# Side-chain replacements in a nanobody directed at a HybE family chaperone

The target is a [NiFe] hydrogenase assembly chaperone of the HybE family from Novosphingobium.

Target sequence: MSDQAEPWASQVEAVFADIAQTRMVGVPVMNDALGVTMCGACERDGWRLGVLITPWFMNVLAFGPDDEAPARVGEKRHIALPSGAYEAIRGHEEALGFYWAISLFSPMFEFETMEVAIATADAAMAEIMTTPPAPAPEPKPALSRRALFRLNREYAA

Starting nanobody, numbered sequentially along the chain: QVQLQESGGGLVQAGGSLRLSCAASGRRISVLSVGWFRQAPGKEREFVAAIRAFKGDTKYVDSVKGRFTISRDNSKNTVYLEMNSLKPEDTAVYYCGARYKPNGPLDDQERYSYWGQGTQVTVSS

Structure prediction before any mutation:
Amino acid sequence: MSDQAEPWASQVEAVFADIAQTRMVGVPVMNDALGVTMCGACERDGWRLGVLITPWFMNVLAFGPDDEAPARVGEKRHIALPSGAYEAIRGHEEALGFYWAISLFSPMFEFETMEVAIATADAAMAEIMTTPPAPAPEPKPALSRRALFRLNREYAA
Amino acid sequence: QVQLQESGGGLVQAGGSLRLSCAASGRRISVLSVGWFRQAPGKEREFVAAIRAFKGDTKYVDSVKGRFTISRDNSKNTVYLEMNSLKPEDTAVYYCGARYKPNGPLDDQERYSYWGQGTQVTVSS
Repeated sequence: MSDQAEPWASQVEAVFADIAQTRMVGVPVMNDALGVTMCGACERDGWRLGVLITPWFMNVLAFGPDDEAPARVGEKRHIALPSGAYEAIRGHEEALGFYWAISLFSPMFEFETMEVAIATADAAMAEIMTTPPAPAPEPKPALSRRALFRLNREYAA
Repeated sequence: QVQLQESGGGLVQAGGSLRLSCAASGRRISVLSVGWFRQAPGKEREFVAAIRAFKGDTKYVDSVKGRFTISRDNSKNTVYLEMNSLKPEDTAVYYCGARYKPNGPLDDQERYSYWGQGTQVTVSS
């Protein structure tokens, strides 16, 4: 069974694989165990997002909605995602247009295998895209101590 | 995890043809460089042919150029080695290997991290 990629995500992969084969040849920060893949590609509120793994970085890439305000390459902003606000930097590639990059890892030498890099990217995307739970209301002390004890035991399974 | 399964080996007379398949599971074949290597009895494993992740450029060892063709079908998640004009010296166990690194030499066996079980090709005279 193969993973399926969104067409836009496949285009991102192809562009960065070409960069690896051209602009990054012989650069010492390249991790030879890694390749190029997009993890967790999704669309949300007009944004297209995913975690791009390459041999030299792991970034969230975010392609904004059609009506986003213009910004120059290298400009910084914060992007609101379900888990909080993240600093991103404006990037551009001719074949992709403009995007925002949120750095997760640079360089990639901690990753001994592609499988570890993919697992890390998937976990990061899941965390980034999860709204934290609201703080629980304080329980009434006299009513529920026995019930809480029972739930904790069942939860541990 | 990438898993690779070879098939299509067998016994064939000299001059005959076979098509080997390397079916991938766990990941899309397009993100992997895939190579065929072979090992005859008493010899070191040697490079045969490979196809590069994404770009799909190919490389062949000189002794098979014009006789063997490597190809990739992304919809079936499979790489093929079509072997024509087979010779007794092509007799070997054929292994498919895969790697994620998109650049660098395709014929460097040590850069392939994932391997199939091998399939026997025997060419009788």

All structures and binding effects described here are computed; none is measured.

Candidate 1. Phe54Leu/Tyr114Met replaces a CDR2 ring resting on target Glu13, Ala17 and Val36, and a CDR3 ring grazing target Met114 and Glu115. Predicted binding is greatly reduced, and no reliable pose emerges. Aliphatic side chains may cover these helical surfaces less well than flat rings.

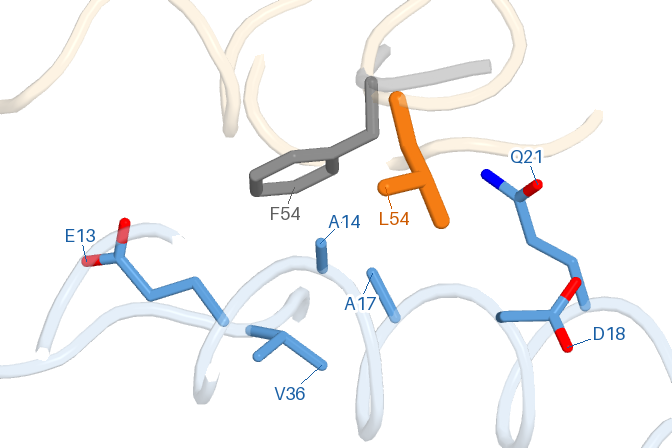
Phe54Leu near target Glu13, Ala17 and Val36, with the old side chain gray, the new one orange and target residues blue. Dashes in these pictures mark polar contacts in a single prediction; some don't hold up in repeat predictions, and the text doesn't count them.

Candidate 2. In Arg28Tyr/Lys55Tyr, CDR1 Arg28 gives up a salt bridge to target Glu13 and hydrogen bonds to Thr37 and the Asp3 backbone; CDR2 Lys55 only brushes target Gln21. The candidate ranks far worse and cannot be placed with confidence. Losing two positive charges probably suits this acidic target poorly.

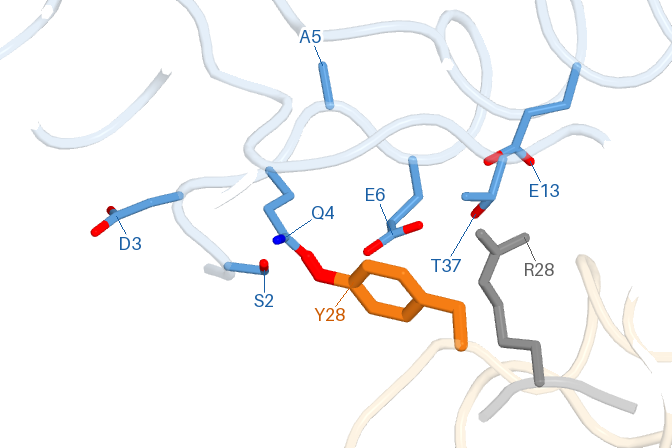
Arg28Tyr near target Asp3, Glu13 and Thr37.

Candidate 3. Gly26Trp/Tyr100Phe alters a CDR1 glycine without lasting contacts and a CDR3 tyrosine lying against target Leu34 and Met114. Predicted binding is reduced. Phe100 keeps both contacts, while Trp26 reaches target Glu115 and Ile118, and binder Arg27 moves from Ile118 to a salt bridge with Asp122. These contacts do not explain the decline.

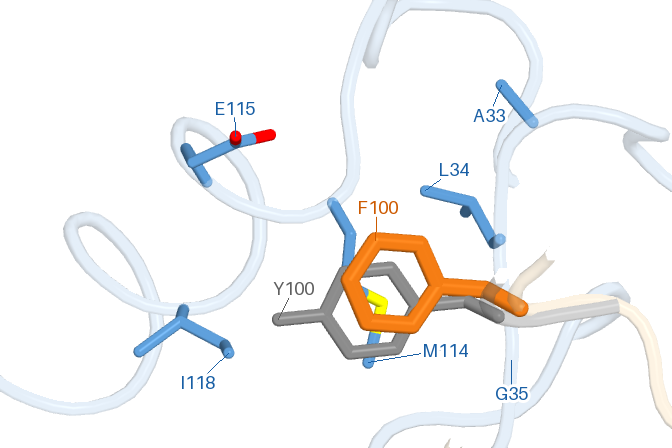
Tyr100Phe near target Leu34 and Met114.

Candidate 4. Val31Pro/Phe54Tyr changes a CDR1 valine in marginal contact with target Glu13, Val36 and Thr37, and the ring on Glu13, Ala17 and Val36. Predicted binding is improved, and this becomes the parent sequence. Pro31 sits against target Thr37; Tyr54 covers Glu13, Ala14 and Ala17 and hydrogen-bonds to Glu13. Binder Arg27 pairs with target Asp122 and binder Arg28 adds contacts with Ala5 and the Met38 backbone, although binder Lys101 loses its Asp32 salt bridge. A stiffer loop, the added hydroxyl or both may be responsible.

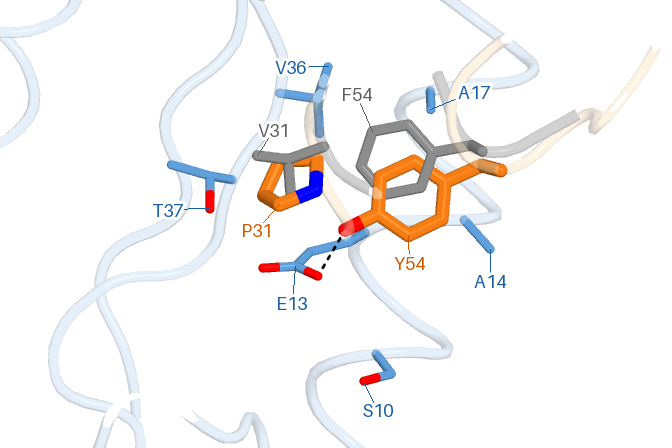
Val31Pro/Phe54Tyr near target Glu13, Ala14, Ala17 and Thr37.

Candidate 5. Pro31Tyr/Tyr114Leu removes the proline on target Thr37 and a tyrosine that, in the parent sequence, contacts and hydrogen-bonds to target Glu115. The pair is predicted to be strongly deleterious, leaving the pose uncertain. Tyrosine may be too bulky at position 31, and leucine cannot supply the hydrogen bond.

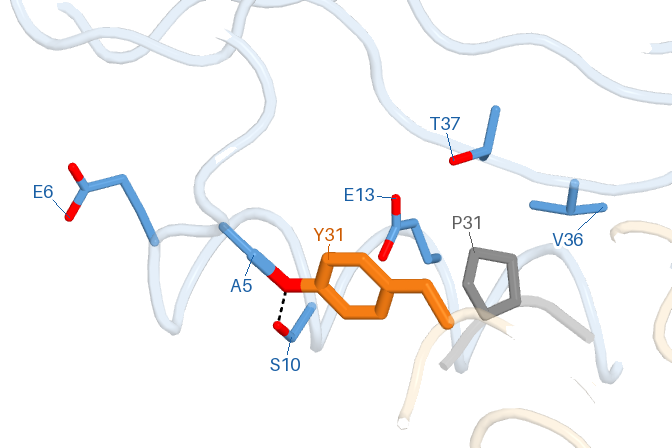
Pro31Tyr near target Glu13, Val36 and Thr37.

Candidate 6. Tyr100Lys/Arg111Phe acts on two CDR3 residues: Tyr100 now lies on target Met114 and Ile118, and Arg111 forms a salt bridge with target Asp32. A large drop in affinity is expected, and no dependable pose is found. Both sites plausibly become mismatched, with a charge facing hydrophobic residues and a nonpolar ring facing a carboxylate.

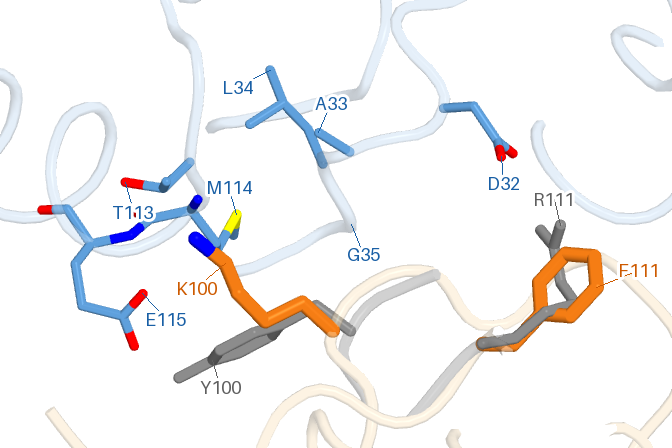
Tyr100Lys/Arg111Phe, overlaid on the parent pose, near target Asp32, Leu34 and Met114.

Candidate 7. Pro31Gly/Tyr54Phe removes the side chain on target Thr37 and the hydroxyl bonded to target Glu13. It ranks far below the parent sequence. Gly31 only grazes target Val36, Phe54 retains the helix contacts without the hydrogen bond, and binder Arg111 loses target Asp32. A looser CDR1 may add to the cost of the missing hydroxyl.

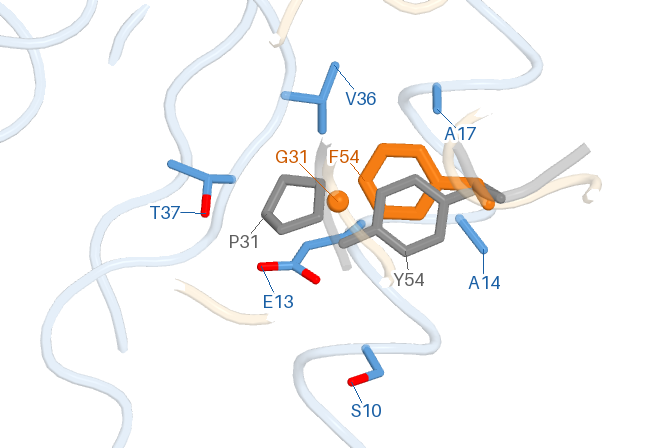
Pro31Gly/Tyr54Phe near target Glu13, Ala17, Val36 and Thr37.

Candidate 8. Arg52Thr/Asn103Leu replaces a CDR2 arginine just touching target Gln21 and a CDR3 asparagine hydrogen-bonded to the target Ala20 backbone. Predicted binding falls sharply. Neither new residue holds a contact, and binder Lys101 loses its hydrogen bond to the target Asp32 backbone. The Ala20 backbone probably needs a polar partner, which leucine cannot be.

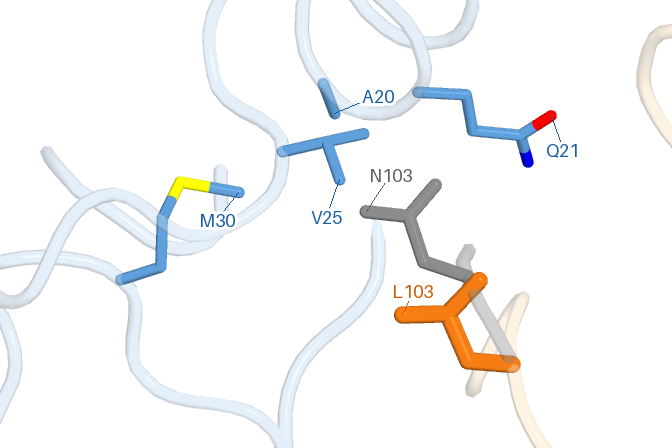
Asn103Leu near target Ala20 and Gln21.

Candidate 9. Ala53Asn/Tyr54Lys changes a CDR2 alanine at the edge of target Gln21 and the ring covering Glu13, Ala14 and Ala17. The candidate is expected to reduce affinity substantially. Asn53 hydrogen-bonds to target Gln21 and Lys54 pairs with target Asp18, but the ring's packing and the salt bridge of binder Arg111 disappear. New polar contacts apparently do not repay these losses.

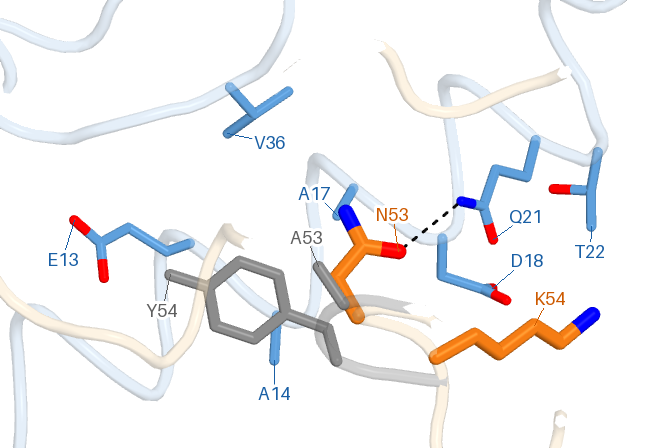
Ala53Asn/Tyr54Lys near target Ala17, Asp18 and Gln21.

Candidate 10. Tyr100Phe/Tyr114Glu alters the tyrosine on target Met114 and Ile118 and the one bonded to target Glu115. It ranks much worse. The pose shifts, Phe100 settles on target Glu115 and Ile118, and Glu114 finds no stable partner. Repulsion between the new carboxylate and target Glu115 is a likely contributor.

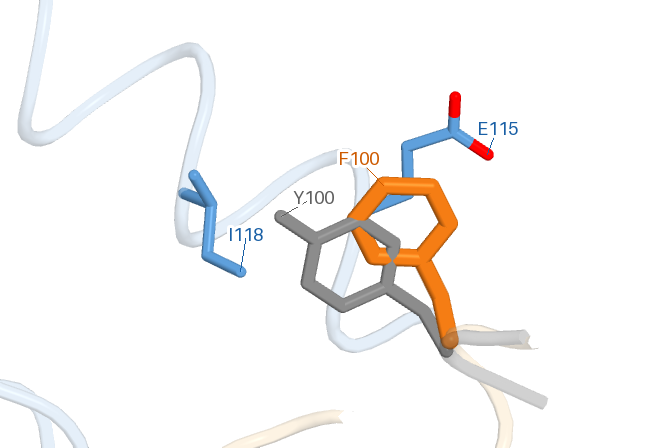
Tyr100Phe near target Glu115 and Ile118, with the parent overlaid on the new pose.

Candidate 11. Arg27Lys/Arg28Gly replaces both CDR1 arginines. The first pairs with target Asp122; the second lies along target Asp3 to Ala5 and bonds to Glu13, Thr37 and the Met38 backbone. The predicted effect is strongly deleterious. Lys27 preserves the salt bridge and adds target Ile118, whereas Gly28 holds nothing, so position 28 is the likelier cause.

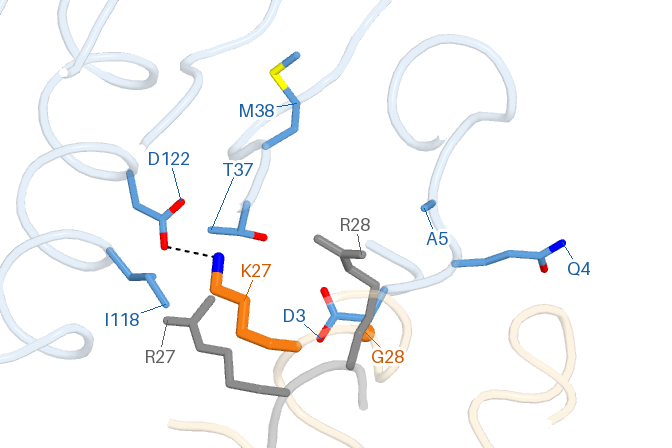
Arg27Lys/Arg28Gly near target Asp3, Thr37, Ile118 and Asp122.

Candidate 12. Lys101Glu/Asn103Arg changes the CDR3 residues hydrogen-bonded to the backbones of target Asp32 and Ala20, respectively. Predicted binding is markedly reduced. Glu101 scarcely meets target Asp32, and Arg103 takes over the Asp32 salt bridge from binder Arg111. One salt bridge thus replaces another, probably too little to offset two lost hydrogen bonds and a negative charge near Asp32.

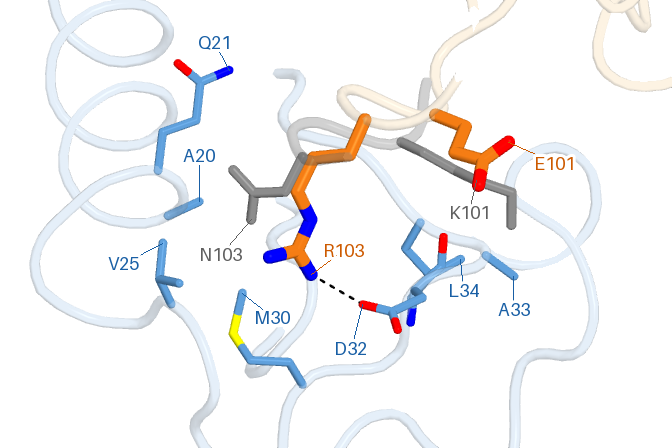
Lys101Glu/Asn103Arg near target Ala20 and Asp32.

Candidate 13. Arg27Asn/Arg111Tyr neutralizes the partners of target Asp122 and Asp32. The candidate ranks worse. Neither new side chain engages the target, and the pose shifts, costing binder Arg28 and Tyr54 some contacts. One or both salt bridges may help orient the nanobody.

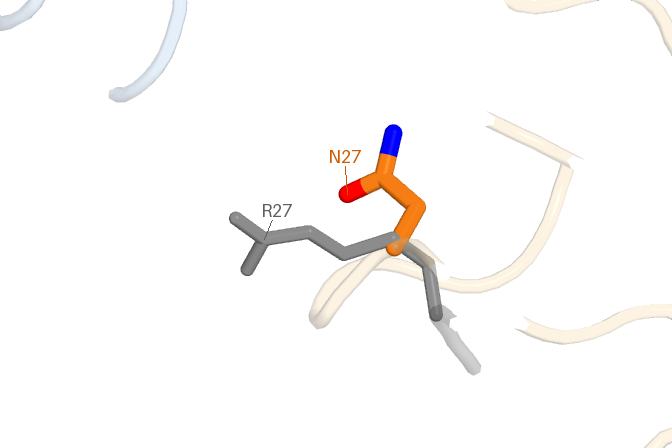
Arg27Asn, with the parent overlaid on the new pose and no target residue close enough to draw.

Candidate 14. Pro31Gln/Tyr54Ala replaces the proline against target Thr37 and the ring across Glu13, Ala14 and Ala17. Expected affinity is far lower, with no credible pose. Alanine presumably leaves the helix face uncovered, and glutamine lacks proline's backbone restraint.

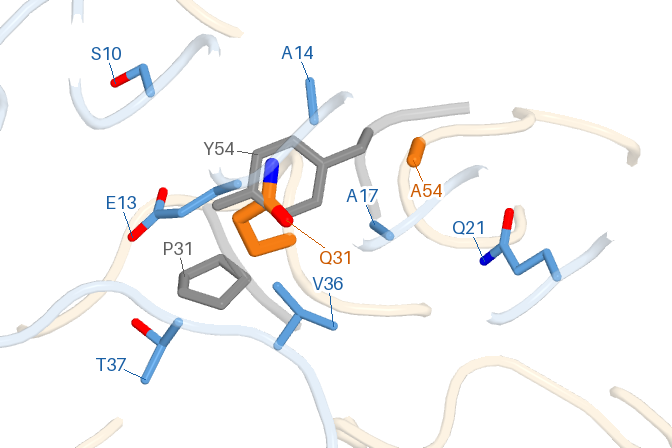
Pro31Gln/Tyr54Ala near target Glu13, Ala14, Ala17 and Thr37.

Candidate 15. Lys55Pro/Tyr114Phe alters the lysine skimming target Gln21 and deletes the hydroxyl bonded to target Glu115. The combination is predicted to be deleterious. Both new residues make only glancing contact, and in a shifted pose binder Tyr54 leaves target Glu13. Either the missing hydroxyl or a proline-distorted CDR2 could account for this.

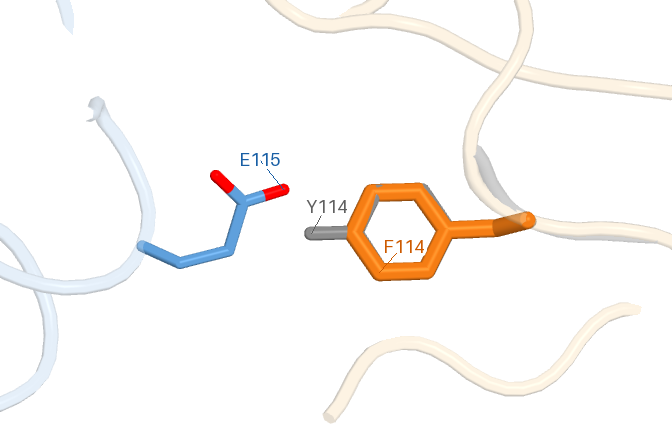
Tyr114Phe near target Glu115, with the parent overlaid on the new pose.

Candidate 16. Lys55Arg/Pro102Leu changes the same lysine beside target Gln21 and a CDR3 proline resting on target Ala20. Predicted binding is greatly improved, and both replacements are kept. Arg55 hydrogen-bonds to target Gln21 through its own backbone and also bonds to the Gln21 backbone, while Leu102 nestles against target Gln21, Gly35 and Val36. Binder Tyr54 trades its Glu13 hydrogen bond for one to the Val36 backbone, and the bonds to the target Met38 and Asp32 backbones lapse. Closer polar and hydrophobic fit around Gln21 probably outweighs these losses, though the two contributions cannot be separated.

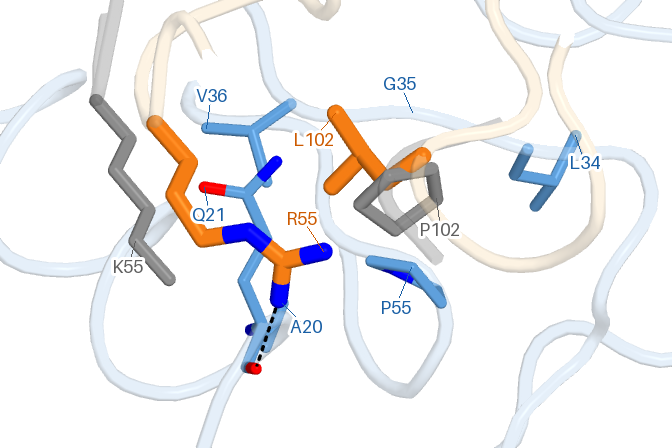
Lys55Arg/Pro102Leu near target Ala20, Gln21, Gly35 and Val36.

The best design is candidate 16, which carries Val31Pro/Phe54Tyr/Lys55Arg/Pro102Leu. It ranks far better than the starting nanobody, and its interface is predicted with confidence.

Final sequence: QVQLQESGGGLVQAGGSLRLSCAASGRRISPLSVGWFRQAPGKEREFVAAIRAYRGDTKYVDSVKGRFTISRDNSKNTVYLEMNSLKPEDTAVYYCGARYKLNGPLDDQERYSYWGQGTQVTVSS

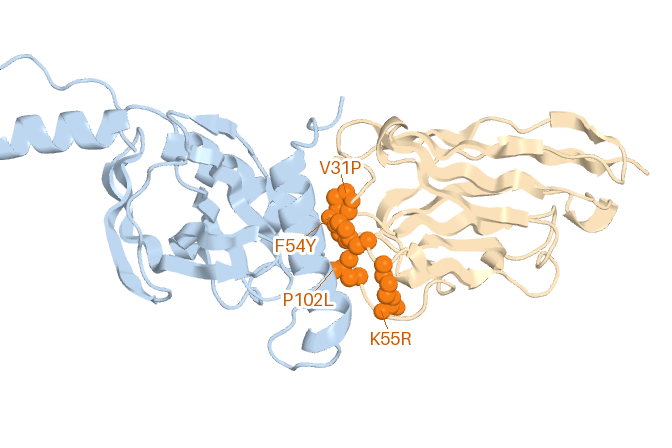
The final complex, with the target pale blue, the nanobody pale orange and side chains that differ from the start as orange spheres.

Because replacements come in pairs, preferences at single positions remain inferences. The predictions favor a binder with arginine at 28, engaging target Asp3, Glu13 and Thr37; a compact, rigid proline at 31 against Thr37; and tyrosine at 54 across Glu13, Ala14 and Ala17. Around target Ala20, Gln21 and Val36, they favor hydrogen-bonding arginine at 55 and asparagine at 103, with hydrophobic leucine at 102. On the target helix bearing Met114, Glu115, Ile118 and Asp122, they favor tyrosines at 100 and 114 and a positive charge at 27.

The predictions argue against non-aromatic residues at 54, replacing either CDR3 tyrosine at 100 or 114, shortening Arg28, and placing carboxylates near target Asp32 or Glu115. New salt bridges gained at the expense of ring packing or backbone hydrogen bonds are likewise disfavored.